A tyrosine with a broad aromatic ring sits in a helical stretch of the target, Chromobox protein 3-like from Aphis, among small greasy side chains and a few charged ones. The binder facing it is a nanobody, numbered sequentially along its chain rather than by an antibody scheme.

The target sequence: MGNRKKYIFDPHKDPFINGYKCGLRPRAILAVVKIRGSRYCIMKWKGTEDASFVKYTFARDKFPVIVIKFYEQLAIQLQRE

The starting nanobody: QVKLQESGGGLVQPGGSLRLSCASSVPLSRFHFFGWYRQAPGKQRELVAGIISPRDTAYADSVKGRFTISRDDAKNTVFLQMNSLTTEDTAVYYCNAISERDGIPSAYWGQGTQVTVSS

Modelled complex:
């Protein structure tokens, strides 16, 4: 990938920066949260320790396996309680 | 109040097919996720198939191409079509659904249905 600066991943400047659009691939969803009525994933990305917020509907449509993995683990965690 | 009830398990020969159903006491739109899990004796429960929308599904590698998860919102039912069954598919199959309210998730499980694949 040519790093032409249009896709610099810097969640410290923009916590809502979409790592996929920066050329990163998702690693895992840490949580799903609501922010002012919209649902977001807290997304960890491969190649960095930084996370960013990604709209839930974007993650659902682009990375359904990652979303399903999050719910799979959540279901097991909630069963133990 | 929310109840999930599995049906459709049973005894089948290798190469056969079964269709599992998971009936919900409430509309499926109340949930963000449905999963079919299975647990064989002495093994951990594993996700077999998950669905978050009619087009957004995922499968364990061991069942890809043989199993299909689907949902019928009008019938409040989630299905698992199981084709080309082998003895390795023998397990209790559990339906799971997850809802979320104000950031607090709840998980619901059925009681399970036995699938036995034996010649």

Every structure and outcome here is a model's prediction, and none has been tested in the lab.

That tyrosine is the target's Y71. At the start, the binder's H32 and F33 in CDR1 rest against it, as does I98 in CDR3. CDR2 covers the target from R60 to I68, while the binder's framework meets E72 and A75. Each design mutates the incumbent, the best nanobody so far, and is compared with it.

## Design 1: positions 50, 58 and 107

What's the binding outcome of G50→F, A58→V and A107→V? Prediction: a reduction.

In CDR2, G50 grazes the target's I68 and A58 rests on it, while A107 in CDR3 meets the target's L78. All three replacements add bulk, and the model cannot place the variant with confidence. Crowding is plausible, though no single mutation can be blamed.

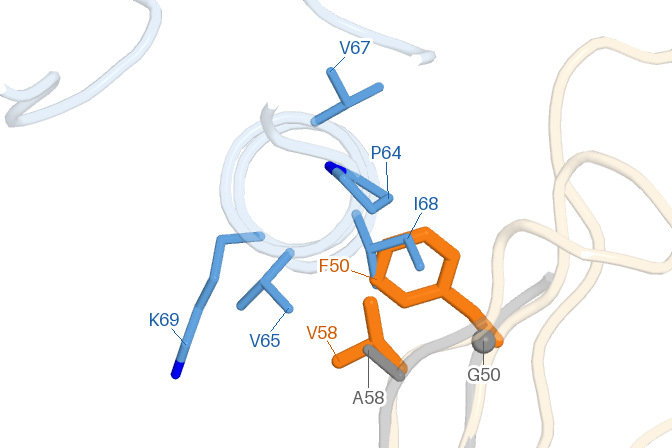
A58→V and G50→F overlaid on the earlier pose near the target's V65 and I68, with old side chains gray, new ones orange and target residues blue. These views use one predicted model apiece and draw its polar contacts as dashes; the discussion ignores those that don't recur across predictions.

## Design 2: positions 52, 57 and 98

Does the binder bind the target better with I52→S, T57→Q and I98→F? Prediction: no, far worse.

I52 in CDR2 lies against the target's R60, P64, V67 and I68, and T57 brushes I68. The binder's I98 covers the target's Y71, L74 and A75. No reliable pose emerges. Serine strips greasy surface from one patch while phenylalanine puts a rigid ring in the other, and either could hurt.

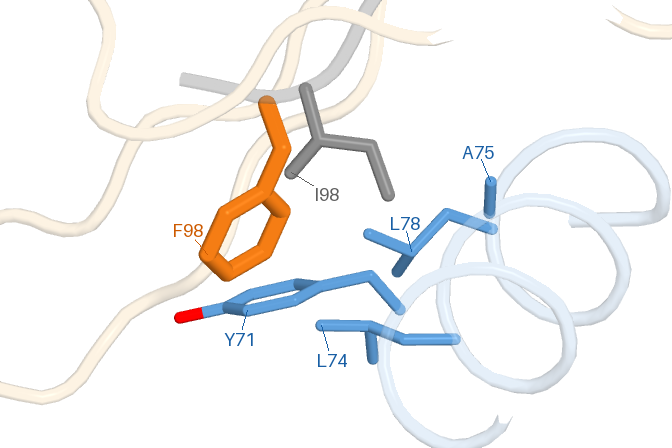
I98→F beside the target's Y71, L74, A75 and L78.

## Design 3: position 56

Does the D56→L variant still hold onto the target as well as before? Prediction: no, it holds on less well.

D56 in CDR2 touches the target's P64 and sits near its D61, another negative charge. Leucine would remove that repulsion, yet the pose becomes uncertain. Perhaps this spot, close to charged groups, prefers a polar side chain.

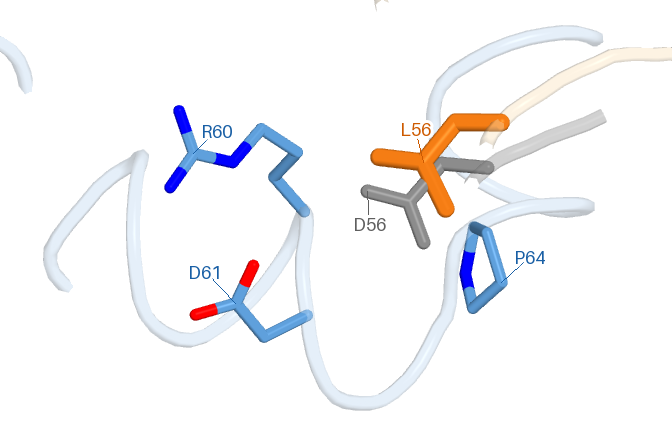
D56→L beside the target's R60, D61 and P64.

## Design 4: positions 55, 98 and 106

What's the binding outcome of R55→N, I98→L and S106→N? Prediction: a reduction.

R55 in CDR2 has no lasting contact, and S106 in CDR3 only skims the target's L78. I98 is the most engaged of the three, and leucine branches differently, which might spoil the fit against the target's Y71. Without a trustworthy pose, that remains a guess.

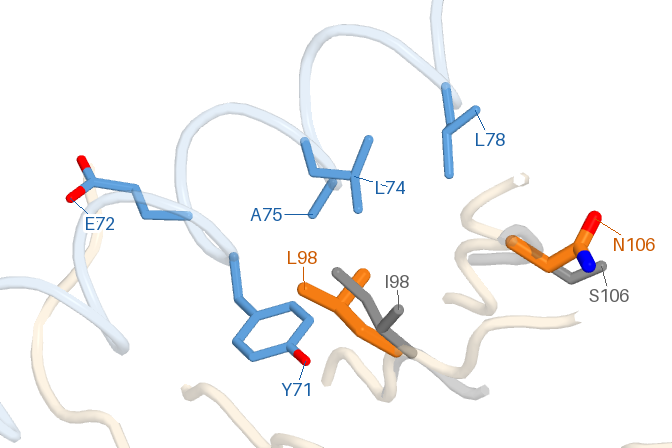
I98→L and S106→N overlaid on the earlier pose near the target's Y71, L74 and L78.

## Design 5: position 96

Does the binder bind the target better with N96→H? Prediction: no, worse.

N96, at the base of CDR3, just reaches the target's A75. With histidine there, no dependable arrangement appears. So light a contact explains little, though a ring may be awkward at the foot of the loop.

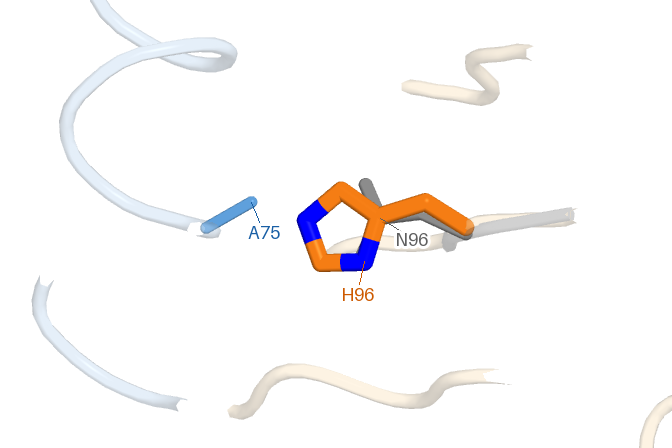
N96→H overlaid on the earlier pose beside the target's A75.

## Design 6: positions 52 and 100

Does the variant with I52→V and E100→S still hold onto the target as well as before? Prediction: no, it holds on far less well.

Valine trims one carbon from the CDR2 side chain facing the target's I68. Serine removes the charge with which E100, in CDR3, forms a salt bridge to the target's R39. The model finds no convincing pose. The lost charge is a natural suspect, but the mutations come as a pair.

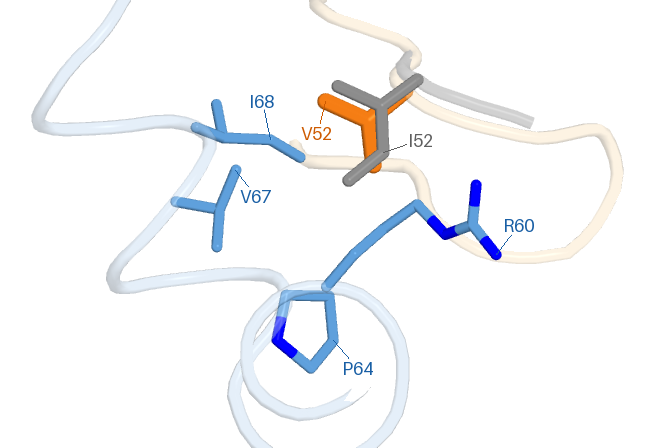
I52→V beside the target's R60, P64, V67 and I68.

## Design 7: positions 52 and 58

What's the binding outcome of I52→E and A58→G? Prediction: a large reduction.

Both CDR2 residues start out against the target's I68, and the variant's placement is unresolved. Glutamate could in principle pair with the target's R60, but it also brings a charge to a mostly nonpolar patch, which is probably costly.

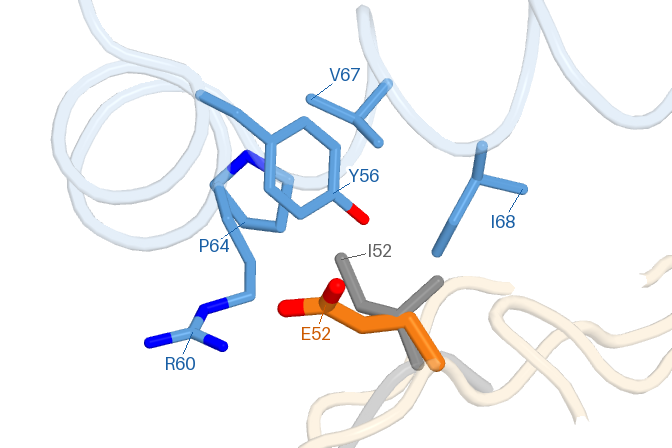
I52→E overlaid on the earlier pose among the target's R60, P64, V67 and I68.

## Design 8: positions 33, 56 and 98

Does the binder bind the target better with F33→H, D56→A and I98→F? Prediction: no, worse.

F33 spans the target's I68 and Y71, a greasy surface that should suit the more polar histidine less. The other mutations remove the acid near the target's D61 and enlarge the CDR3 side chain beside its Y71. The pose is too uncertain to separate these effects.

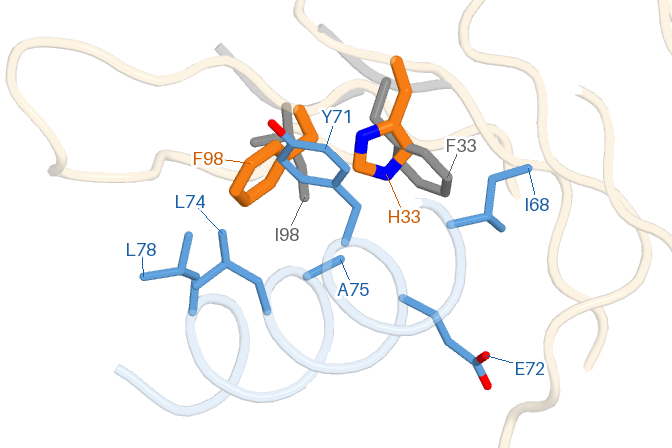
I98→F and F33→H overlaid on the earlier pose around the target's I68, Y71 and L74.

## Design 9: positions 52 and 106

Does the variant with I52→V and S106→L still hold onto the target as well as before? Prediction: yes, and far better.

V52 keeps the target's R60 and I68, gives up P64 and V67, and now reaches Y71. L106 skims the target's L78 much as serine did. The contacts suggest that valine lets CDR2 settle differently, though neither mutation is tested alone. Since design 6 also has valine, its loss points more toward E100→S. Both mutations carry forward into the new incumbent.

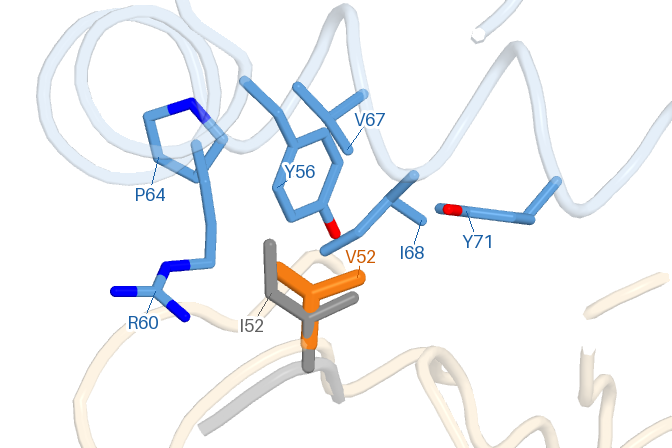
I52→V beside the target's R60, I68 and Y71.

## Design 10: position 33

What's the binding outcome of F33→S? Prediction: a large reduction.

This lone CDR1 mutation swaps the ring lying on the target's I68 and Y71 for a small polar group, and confidence in the pose disappears. The likely reason is that serine cannot cover that hydrophobic surface.

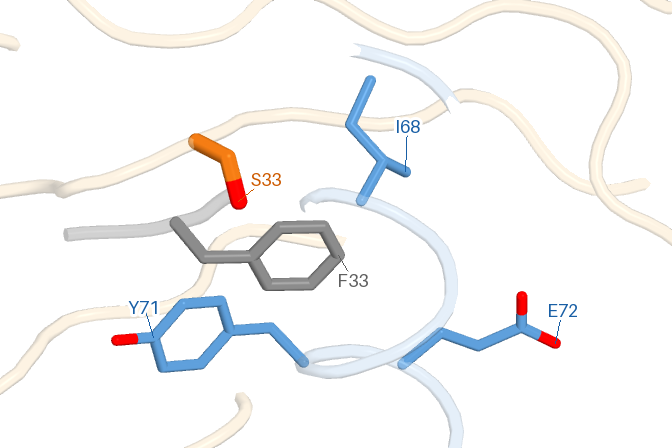
F33→S beside the target's I68, Y71 and E72.

## Design 11: positions 32, 57 and 96

Does the binder bind the target better with H32→Q, T57→M and N96→M? Prediction: no, worse.

Q32 in CDR1 keeps the target's Y71 and adds contact with R39. The methionines, in CDR2 and CDR3, still only graze the target's I68 and A75. Meanwhile the binder's framework loses Y37's hydrogen bond to the target's E72 backbone and W109's contact with A75, which may outweigh the gain.

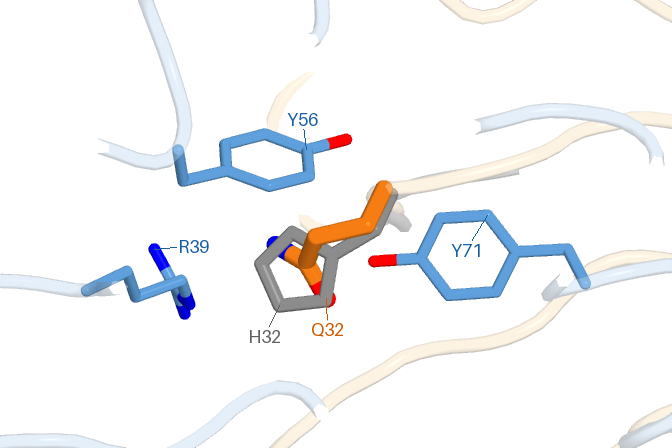
H32→Q beside the target's R39, Y56 and Y71.

## Design 12: position 105

Does the P105→D variant still hold onto the target as well as before? Prediction: yes, and even better.

P105 in CDR3 touches the target's L74 and L78, while aspartate keeps only L74. Elsewhere, the binder's H32 now leans on the target's R39 and hydrogen bonds to it. An acid is an unlikely partner for leucine, so the benefit may be indirect, with the loop relaxing once the rigid proline is gone. This becomes the incumbent.

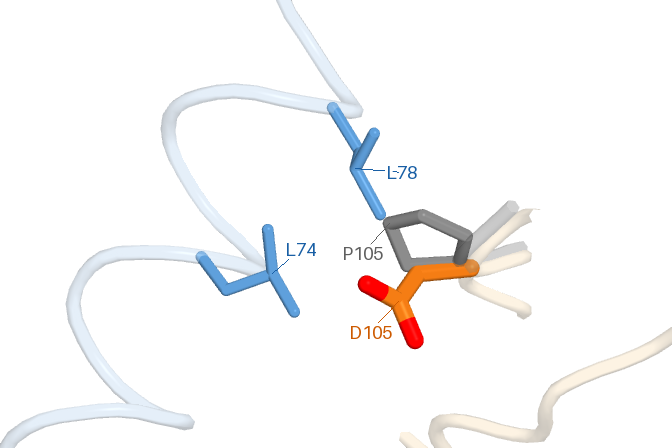
P105→D beside the target's L74 and L78.

## Design 13: position 53

What's the binding outcome of S53→T? Prediction: a reduction.

Threonine's extra methyl turns a glancing CDR2 contact with the target's R60 into a fuller one. That does not explain the loss, although a branched side chain might strain the loop.

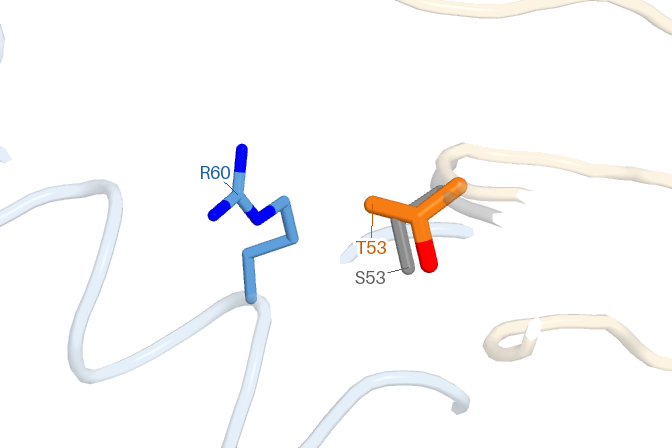
S53→T beside the target's R60.

## Design 14: positions 57 and 106

Does the binder bind the target better with T57→E and L106→V? Prediction: no, worse.

Before and after, position 57 in CDR2 brushes the target's I68 and position 106 in CDR3 brushes its L78. The contacts offer no explanation, though a new charge beside isoleucine may be unwelcome.

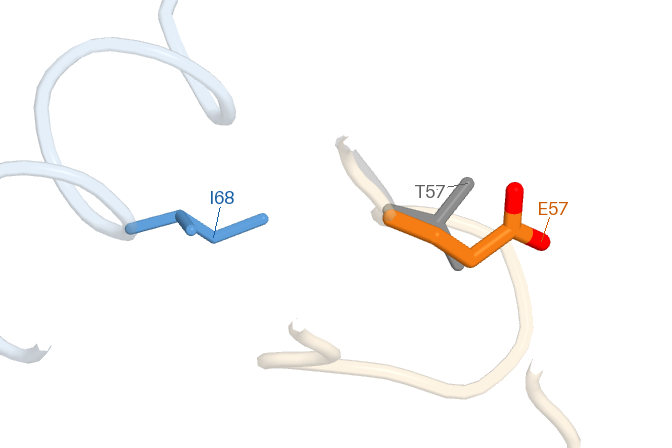
T57→E beside the target's I68.

## Design 15: positions 52, 56 and 107

Does the variant with V52→K, D56→A and A107→L still hold onto the target as well as before? Prediction: no, it holds on far less well.

The complex cannot be modelled with confidence. Lysine brings a positive charge to where valine meets the target's R60 and I68, a plausible source of trouble. But the binder also loses its acid by the target's P64 and gains bulk against L78, so the blame stays unassigned.

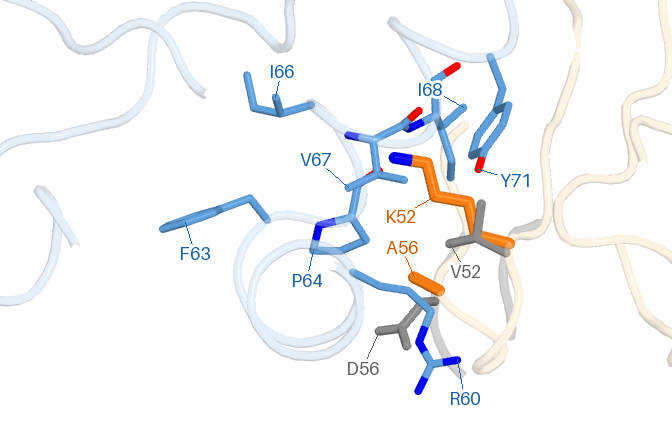
V52→K and D56→A overlaid on the earlier pose near the target's R60, P64 and I68.

## Design 16: positions 56 and 58

What's the binding outcome of D56→N and A58→G? Prediction: no meaningful shift.

N56 keeps the target's P64 and replaces the repulsion with D61 by a hydrogen bond. A58 by now rests on the target's V65 and I68, whereas glycine merely grazes I68. The two CDR2 changes may cancel, or both may matter little. Neither is kept.

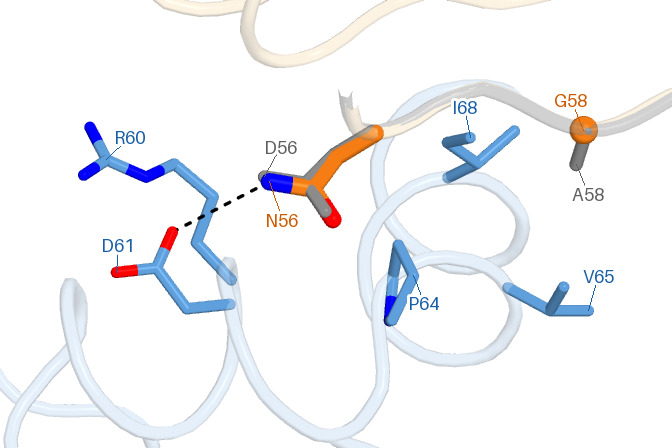
D56→N and A58→G near the target's D61, P64, V65 and I68.

## Design 17: positions 55, 58 and 106

Does the binder bind the target better with R55→T, A58→G and L106→S? Prediction: yes, better.

Position 55 in CDR2 makes no stable contact either way, G58 again gives up packing on the target's V65 and I68, and the restored S106 still skims its L78. The contacts do not account for the gain. All three mutations enter the incumbent, and the return to serine suggests that leucine was not essential to design 9's advance.

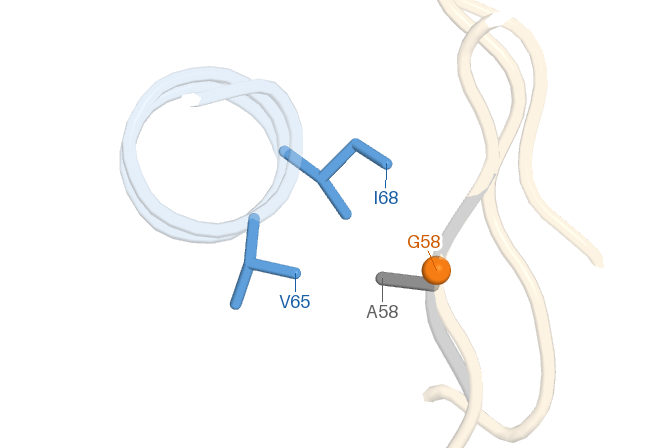
A58→G beside the target's V65 and I68.

## Design 18: positions 53 and 57

Does the variant with S53→M and T57→I still hold onto the target as well as before? Prediction: no, it holds on far less well.

In CDR2, S53 now sits against the target's R60, which methionine only grazes. I57 stays lightly on the target's I68 and loses a faint touch of P64. The binder's Y37, V52 and P54 gain contacts, but F33 comes off the target's I68. The bulkier pair may shift the binder at the expense of that central contact.

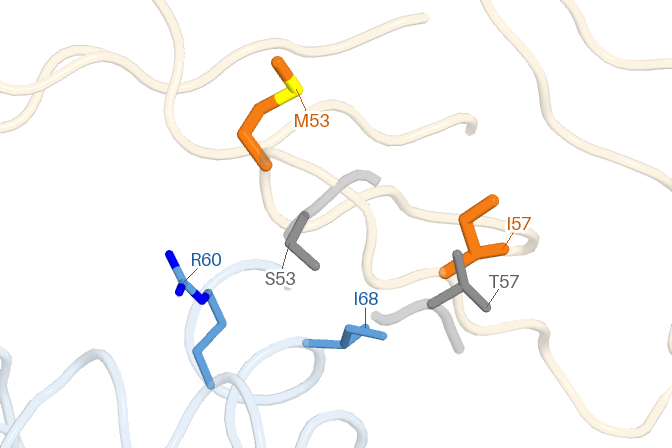
S53→M and T57→I near the target's R60 and I68.

## Design 19: positions 33 and 98

What's the binding outcome of F33→W and I98→L? Prediction: a large reduction.

W33 keeps the target's I68 and Y71 and adds E72, while L98 retains Y71, L74 and A75. The binder's Y37 gains contacts and its E100 forms a salt bridge with the target's K34, but H32 loses its hydrogen bond to the target's R39. Reshaping both sides of the target's Y71 may worsen the fit despite the added contacts.

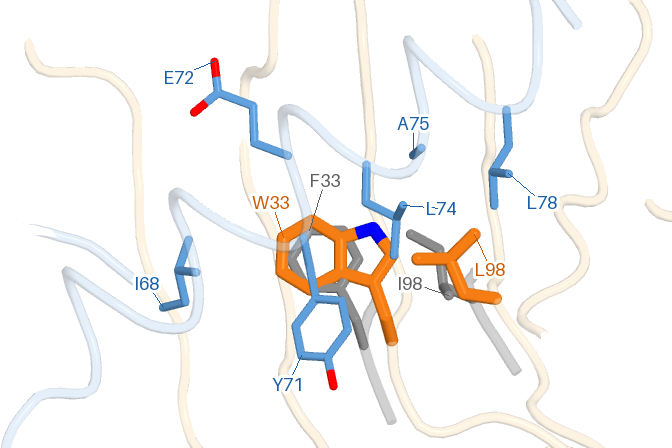
I98→L and F33→W around the target's I68, Y71, E72 and L74.

## What the target wants

The best nanobody overall is design 17, which carries I52→V, R55→T, A58→G and P105→D. It is predicted to bind far better than the start, with a confidently modelled interface.

Its sequence: QVKLQESGGGLVQPGGSLRLSCASSVPLSRFHFFGWYRQAPGKQRELVAGIVSPTDTGYADSVKGRFTISRDDAKNTVFLQMNSLTTEDTAVYYCNAISERDGIDSAYWGQGTQVTVSS

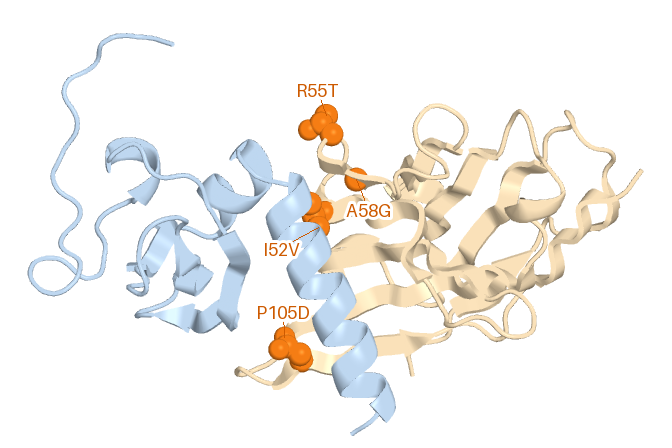
The whole final complex, with the target pale blue, the binder pale orange and side chains that differ from the start as orange spheres.

The predictions favor a close hydrophobic fit around the target's I68 and Y71, with phenylalanine at binder position 33, compact valine at 52 and isoleucine at 98, which also covers the target's L74 and A75. The evidence is clearest for F33, since 52 and 98 only ever change alongside other positions. The binder's Y37, L47, A107 and W109 extend the contact along the target's E72 to Q79.

At the edges, the predictions favor polar groups: the binder's E100 and H32 engaging the target's R39, aspartate over proline at binder position 105, serine at 53, and aspartate or possibly asparagine at 56. They weigh against serine or a charge at 52, leucine or phenylalanine at 98, and added bulk at 53, 57, 96 or 107, though most of those changes come in combinations. Extra contact alone is a poor guide here, as several designs gain it and still lose predicted binding.